# A nanobody against a Butyrivibrio YARHG domain-containing protein

Target sequence: MTEADLMWLSAQELTYARNEIYARHGFIFKSDELNEYFGSKSWYYPNPEFDGTLYGIEKSNALFIKDYQEKYNLQYKPN

Starting nanobody, numbered sequentially along the chain: QVQLVESGGGLVQPGGSLRLSCAASGFKINFYAMGWYRQAPGKQRELVARFEPPDDEDYADSVKGRFTISGDNAKNTVYLQMNSLKPEDTAVYYCNAEAYIRWSDRRYENYWGQGTQVTVSS

In silico complex, binder last:
């Protein structure tokens, strides 16, 4: 993943892209906004046993997006 | 049964550092929003640092750049690293855990530790 992959995304889109990595493992969000958004996806299956721990490329990608958002002041806090 | 036990408080000089620990039992910290709050005498309890799973951190403006919240899932423990301490950081520091699962019948949970005193003085 490079900055070119992210440069056209808004703060909200970046936040959604980062959290999708967790959502694809069935992460259950506290945020009502994220639960509504990901809960509507046909591929989303809540997994109460998933604690949010990522490994390998998924971990690297989530951290890369988070670091990119901090570097360019693109934070978005979902409801 | 849920329990939060803080430790690591003490007396330290201005400019010094402390690391607070909050050992949790009865739940996995990964599933909770974990936070540190503080209360100075005569003041309202205020947020210091909060971790919102899966990867968000929030800090009070007065501690940004000086304090860091972190966790160790294997030890089920949350930390607050406090650097460049100032007299105004003097307070009782409390660990907090807050959780609910939006789509389940699981009830809202909000737990507090007993607090640990941090004193910053010459």
């Amino acid at each position: 993943m490079t900055e070119a992959d992210l440069m056209w995304l808004s703060a909200q889109e970046l936040t959604y892209a980062r959290n999708e990595i967790y959502a694809r493992h069935g992460f259950i969000f506290k945020s009502d906004e994220l639960n509504e958004y990901f809960g509507s996806k046909s591929w989303y299956y809540p997994n109460p046993e998933f604690d949010g721990t990522l490994y390998g490329i998924e971990k690297s990608n989530a951290l890369f997006i988070k670091d990119y958002q901090e570097k360019y002041n693109l934070q978005y806090k979902p409801n | 049964q849920v329990q939060l036990v803080e430790s690591g408080g003490g007396l330290v000089q201005p400019g010094g550092s402390l690391r607070l620990s909050c050992a949790a039992s009865g739940f996995k910290i990964n599933f909770y929003a974990m936070g540190w709050y503080r209360q100075a005498p005569g003041k309202q309890r205020e947020l210091v640092a909060r971790f919102e799973p899966p990867d968000d951190e929030d800090y009070a403006d007065s501690v940004k750049g000086r304090f860091t919240i972190s966790g160790d899932n294997a030890k089920n423990t949350v930390y607050l690293q406090m650097n460049s301490l100032k007299p105004e950081d003097t307070a009782v520091y409390y660990c907090n855990a807050e959780a609910y699962i939006r789509w389940s019948d699981r009830r809202y949970e909000n737990y507090w530790g007993q607090g640990t005193q941090v004193t910053v003085s010459s």

Every structure here is a prediction, and every binding outcome is computed from those structures rather than measured.

## The CDR1 and CDR3 loops

Round 1. How does Asn30Glu, in the binder's CDR1, compare with the starting design, our first reference?

Result: It is a poorer predicted binder. Asn30 rests against target Asp51, whereas the variant cannot be placed reliably. A second negative charge beside that aspartate may be unwelcome.

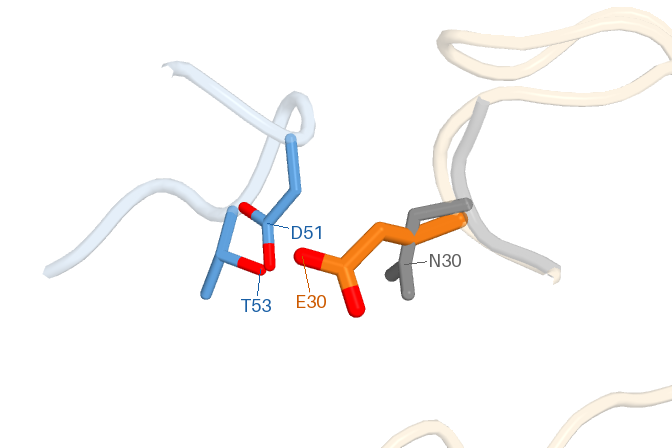
Asn30Glu near target Asp51 and Thr53, with the old side chain gray, the new one orange and target residues blue. The close-ups each come from a single predicted structure, whose polar contacts are dashed; the text counts only contacts that most of the models share.

Round 2. What does Trp103Arg do in CDR3?

Result: It outperforms in silico and becomes the reference. Tryptophan lies against target Ile28, Pro46 and Pro48, while arginine finds no stable partner in this model. Binder Asn30 gains a hydrogen bond to the target's Asp51 backbone, so the benefit may be indirect.

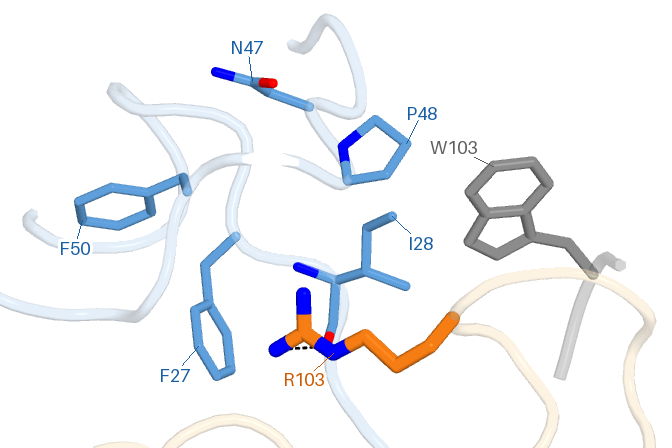
Trp103Arg with target Phe27, Ile28 and Pro48.

Round 3. What follows from combining Phe31Asn in CDR1 with Glu98Tyr and Tyr100Phe in CDR3?

Result: The combination is predicted to be very damaging, and its pose is uncertain. In the reference, Phe31 meets target Phe50 and Asp51, Glu98 forms a salt bridge with target Lys30, and Tyr100 leans on that lysine. Losing an aromatic ring, a charge or a hydroxyl could each contribute.

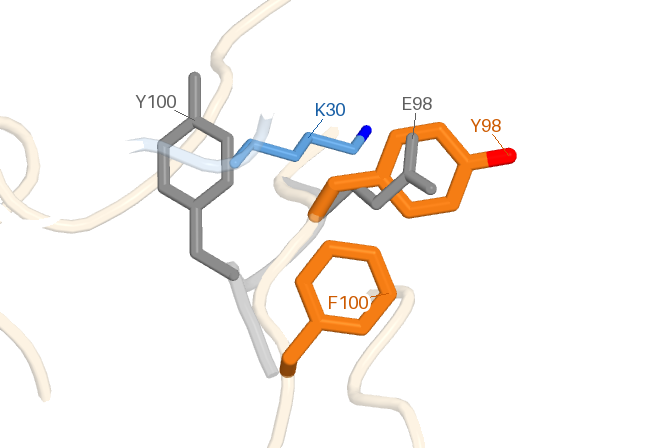
Tyr100Phe and Glu98Tyr beside target Lys30.

Round 4. How do Lys28Thr and Ala33Glu in CDR1 fare together with Ile101Tyr in CDR3?

Result: The variant scores above the reference and replaces it. Previously, none of these positions holds a lasting contact. Now Glu33 forms a salt bridge with target Lys30 and Tyr101 packs against it, while Thr28 stays unengaged and binder Asn30 loses its backbone hydrogen bond. Surrounding the lysine plausibly helps, though no single mutation can be credited.

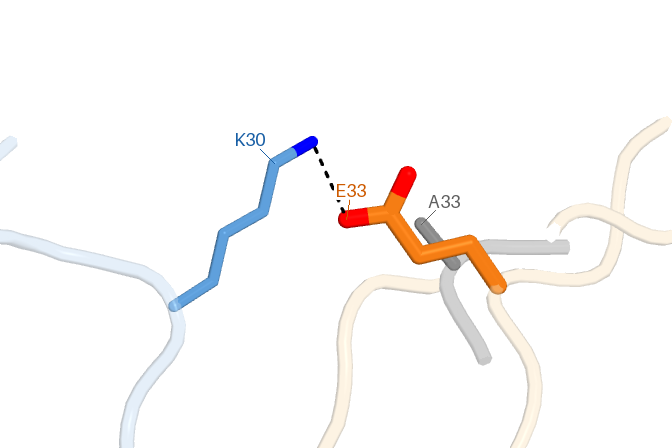
Ala33Glu beside target Lys30.

Round 5. What happens with Phe31Thr in CDR1 plus Tyr100Gly and Arg103Leu in CDR3?

Result: The design underperforms severely in silico, with no dependable pose. In the reference, Tyr100 lies along target residues Phe27 to Lys30 and hydrogen-bonds to the Ile28 and Lys30 backbone. Phe31 covers target Phe50 and Asp51, and Arg103 now reaches target Pro48. Removing both rings probably strips away much of the packing.

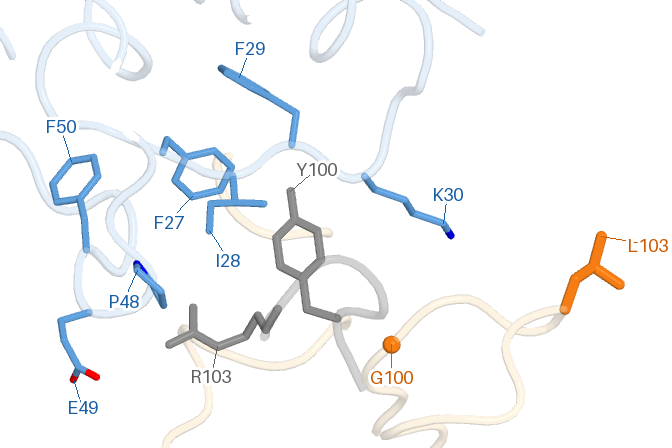
Tyr100Gly and Arg103Leu with target Phe27 to Lys30 and Pro48.

## Contacts across the binding loops

Round 6. What is the effect of Glu57Asp in CDR2?

Result: It scores far below the reference. Glu57 forms a salt bridge with target Lys66, and the variant has no trustworthy placement. Aspartate keeps the charge but is one carbon shorter, which suggests that reach matters.

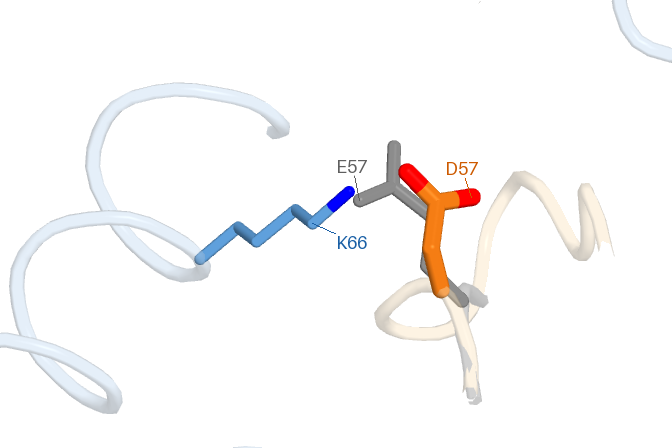
Glu57Asp near target Lys66.

Round 7. How does Arg102Leu fare in CDR3?

Result: It is predicted to be damaging. Arg102 packs against target Phe29, a contact leucine does not keep, although binder Arg103 picks up target Ile28. The longer arginine may be better able to reach the ring.

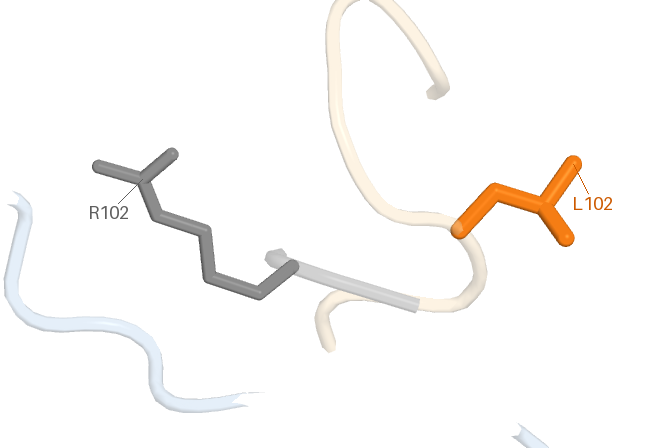
Arg102Leu, with no target residue close enough to draw.

Round 8. What does Phe31His do in CDR1?

Result: The variant underperforms in silico. Phenylalanine sits against target Phe50 and Asp51, whereas histidine only grazes them and Pro48. A smaller, more polar ring seems to suit this patch less well, even with a new salt bridge from binder Glu52 to target Lys77.

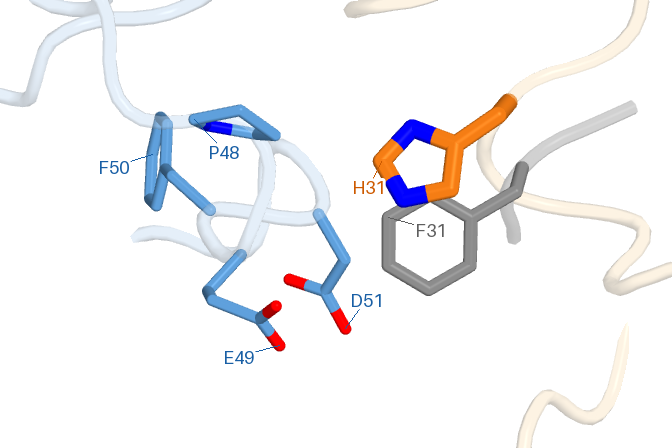
Phe31His with target Pro48, Phe50 and Asp51.

Round 9. What comes of Phe31Pro, Asp55Ser and Tyr101Phe, one in each CDR?

Result: This is a much poorer predicted binder, and its position on the target is unresolved. Asp55 normally forms a salt bridge with target Arg18 and hydrogen-bonds to target Tyr22, while its backbone bonds to target Lys66. Serine cannot supply that charge, but Phe31's packing and Tyr101's contact with target Lys30 are also at stake, so the cause is not isolated.

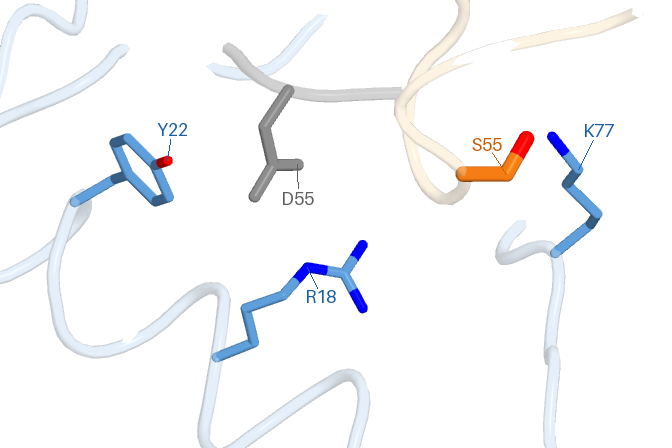
Asp55Ser near target Arg18, Tyr22 and Lys77.

Round 10. How does Asn30Leu perform in CDR1?

Result: It is predicted to be highly damaging, and no pose is convincing. Asn30 touches and hydrogen-bonds to target Asp51. Neither leucine nor the earlier glutamate has a side chain that ordinarily donates such a bond, which may explain both outcomes.

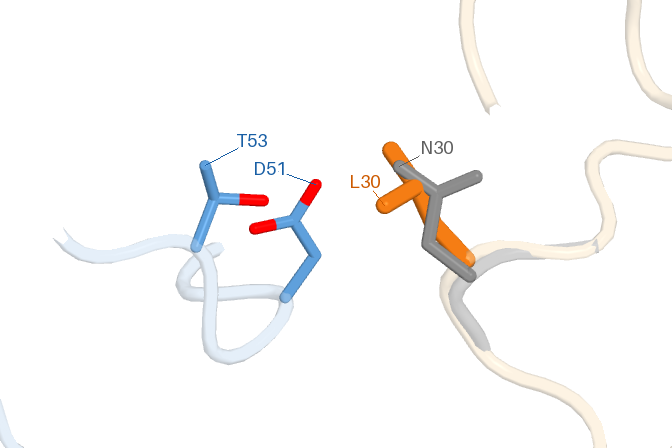
Asn30Leu near target Asp51 and Thr53.

Round 11. What about Glu33Ala in CDR1 with Tyr100Arg and Tyr101Leu in CDR3?

Result: The trio scores below the reference. Ala33 and Leu101 give up the salt bridge and packing on target Lys30. Arg100 still touches that lysine and bonds to its backbone, but loses tyrosine's spread over target Phe27 to Phe29. Thinner coverage of this loop is a likely cause.

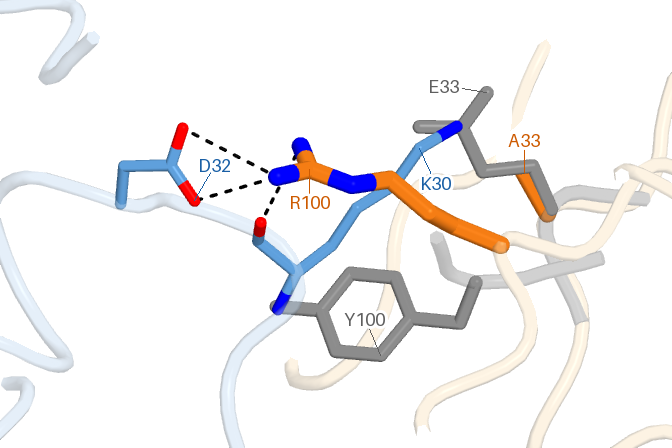
Tyr100Arg and Glu33Ala with target Lys30 and Asp32.

Round 12. What does Pro54Gly do in CDR2?

Result: It underperforms badly in silico, leaving the binding mode in doubt. Pro54 nestles among target Tyr22, Phe27 and Phe29. Glycine probably sacrifices both the nonpolar fit to those rings and the loop's stiffness.

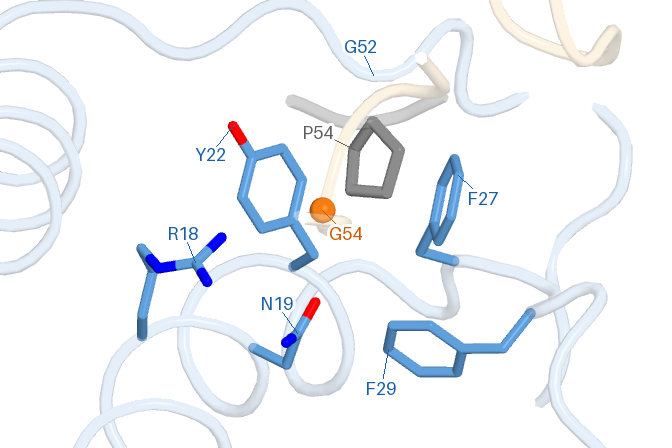
Pro54Gly with target Tyr22, Phe27 and Phe29.

Round 13. How do Phe31Thr in CDR1 and Tyr100Gly and Arg103Ser in CDR3 fare together?

Result: They make a poorer predicted binder. Thr31 loses target Phe50 and Asp51, Ser103 loses target Pro48, and Gly100 merely brushes target Lys30. The drop is milder than in round 5, which differs only by leucine at position 103; the contacts do not explain why.

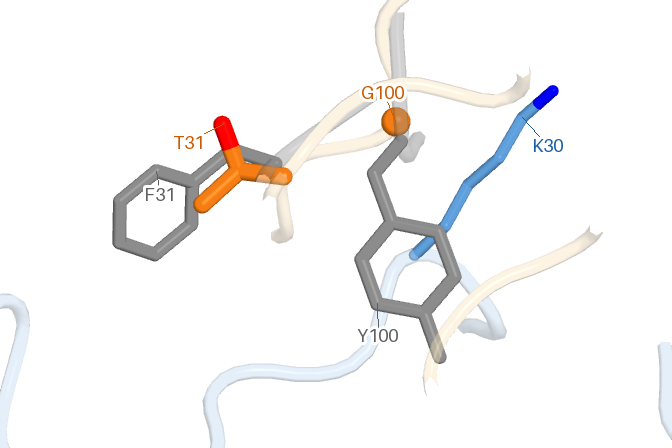
Tyr100Gly and Phe31Thr with target Lys30.

## CDR2 and its neighbours

Round 14. What follows from Glu52Tyr and Pro53Ala in CDR2 with Tyr100Trp in CDR3?

Result: The variant scores well below the reference and cannot be positioned with confidence. Glu52 and Pro53 only skim target Lys30 and Phe27, respectively, while Tyr100 fits closely along that loop. Two bulkier side chains may crowd it, though the effects cannot be separated.

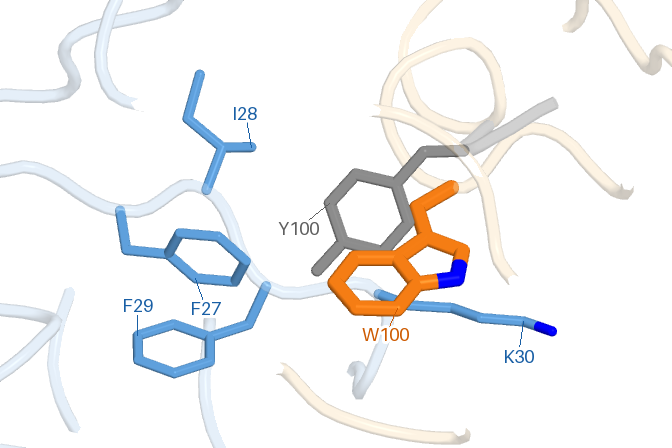
Tyr100Trp with target Phe27 to Lys30.

Round 15. What is the effect of Asp56Gln in CDR2?

Result: It is predicted to be advantageous and gives a new reference. Aspartate's salt bridge with target Arg18 gives way to a faint contact. However, binder Asp58 now pairs with target Lys77, and binder Glu52 and Pro53 settle against target Lys30 and Phe27. One less charge may let this acidic loop seat better.

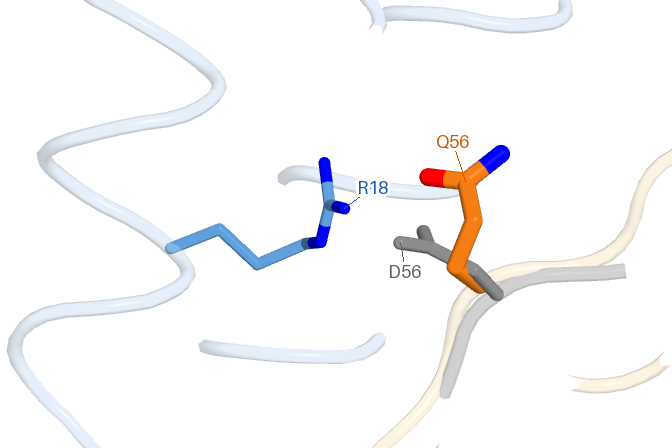
Asp56Gln beside target Arg18.

Round 16. How does Asp58Leu fare, at the edge of CDR2?

Result: It underperforms in silico. Uncharged leucine loses the salt bridge with target Lys77, and the binder shifts. Binder Glu52 takes over that lysine and Phe31 and Tyr100 gain packing, but the new contacts of round 15 at positions 52 and 53 disappear, as does Tyr100's bond to the target's Ile28 backbone. Asp58 apparently helps steady this pose.

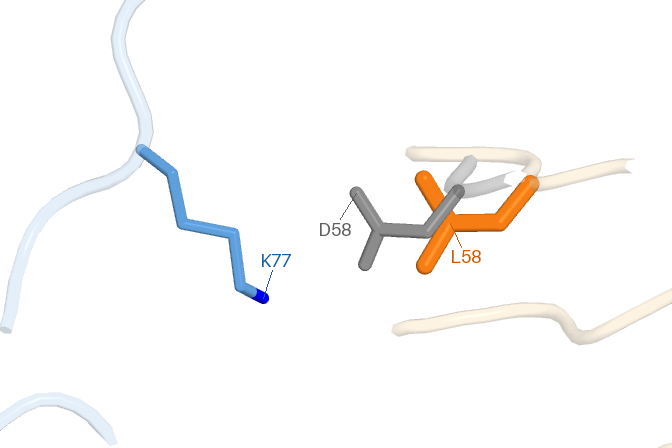
Asp58Leu near target Lys77.

Round 17. What does Glu52Trp do in CDR2?

Result: It is a far poorer predicted binder. Glutamate lies against target Lys30, whereas tryptophan rests on target Lys77 in a displaced pose. CDR3 loses its backbone hydrogen bonds to target Ile28 and Pro48 and its packing on target Asn35. With round 14, this suggests that a large neutral ring is ill suited between these lysines.

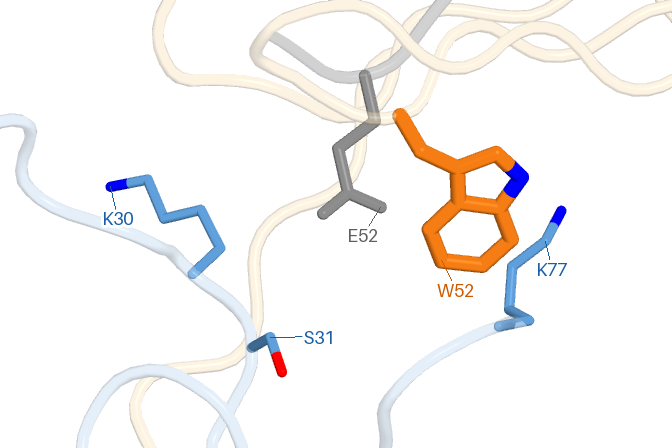
Glu52Trp with target Lys30, Ser31 and Lys77.

Round 18. How does Glu57Arg perform in CDR2?

Result: It is predicted to be severely damaging, with no reliable pose. Glutamate's salt bridge with target Lys66 is exchanged for probable repulsion. Taken with round 6, the position appears to need both negative charge and length.

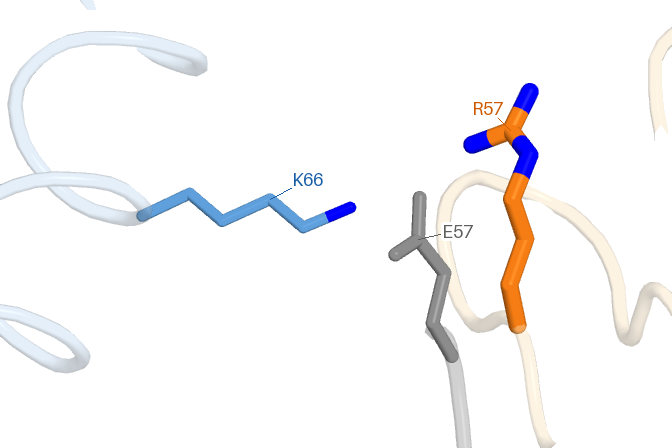
Glu57Arg near target Lys66.

Round 19. What comes of Pro53Arg in CDR2 with Ala99Gly and Asp105Gly in CDR3?

Result: The variant outperforms the reference in silico and takes its place. Arg53 keeps proline's packing on target Phe27 and adds a hydrogen bond to the target's Asp51 backbone. Positions 99 and 105 have no persistent contact before or after. As the pose moves, binder Glu52 trades target Lys30 for a salt bridge with Lys77, and CDR3 releases target Asn35 and Pro48. The new bonds may help, but so might the glycines' flexibility.

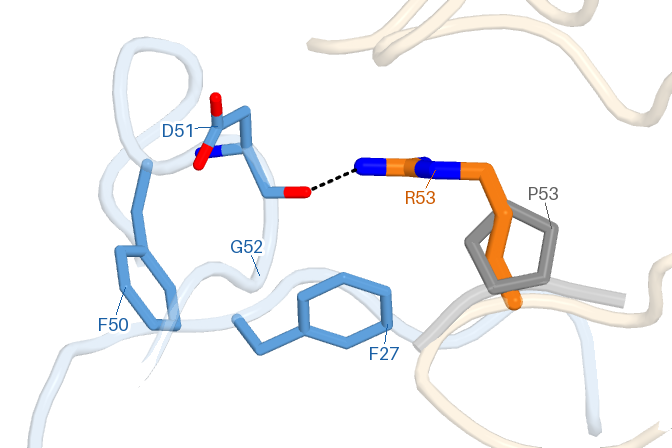
Pro53Arg with target Phe27, Phe50 and Asp51.

## What this target wants

The best design carries the mutations of rounds 2, 4, 15 and 19. It is a much better predicted binder than the start, with a confidently modelled interface.

Final sequence: QVQLVESGGGLVQPGGSLRLSCAASGFTINFYEMGWYRQAPGKQRELVARFERPDQEDYADSVKGRFTISGDNAKNTVYLQMNSLKPEDTAVYYCNAEGYYRRSGRRYENYWGQGTQVTVSS

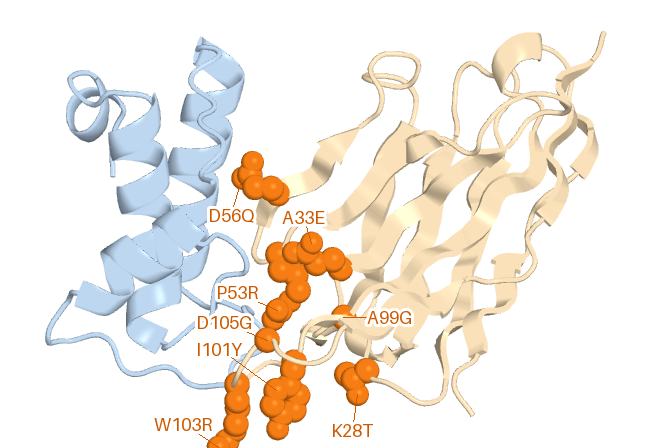
The final complex, with the target pale blue, the binder pale orange and side chains changed from the start as orange spheres.

The predictions favor acidic side chains facing the target's positive charges: binder Glu33 with Lys30, Glu52 with Lys77, Asp55 with Arg18 and the full-length Glu57 with Lys66. They also favor keeping binder Asp58 and Arg102, although neither holds a steady contact in the final model. More acid is not always preferred, since neutral glutamine does better at position 56.

For packing, they favor a rigid binder Pro54 against target Tyr22 and Phe27, Phe31 beside target Glu49 and Asp51, and Tyr100 on target Lys30. Target Asp51 suits hydrogen-bond donors, here binder Asn30 and Arg53. Support for Glu33, Arg53, Asp55 and Tyr100 comes only from contacts and combined mutations.

The predictions disfavor glutamate or leucine at binder position 30, smaller replacements for Phe31, bulky rings at 52, glycine at 54, a shorter or positive side chain at 57, and a return to tryptophan at 103.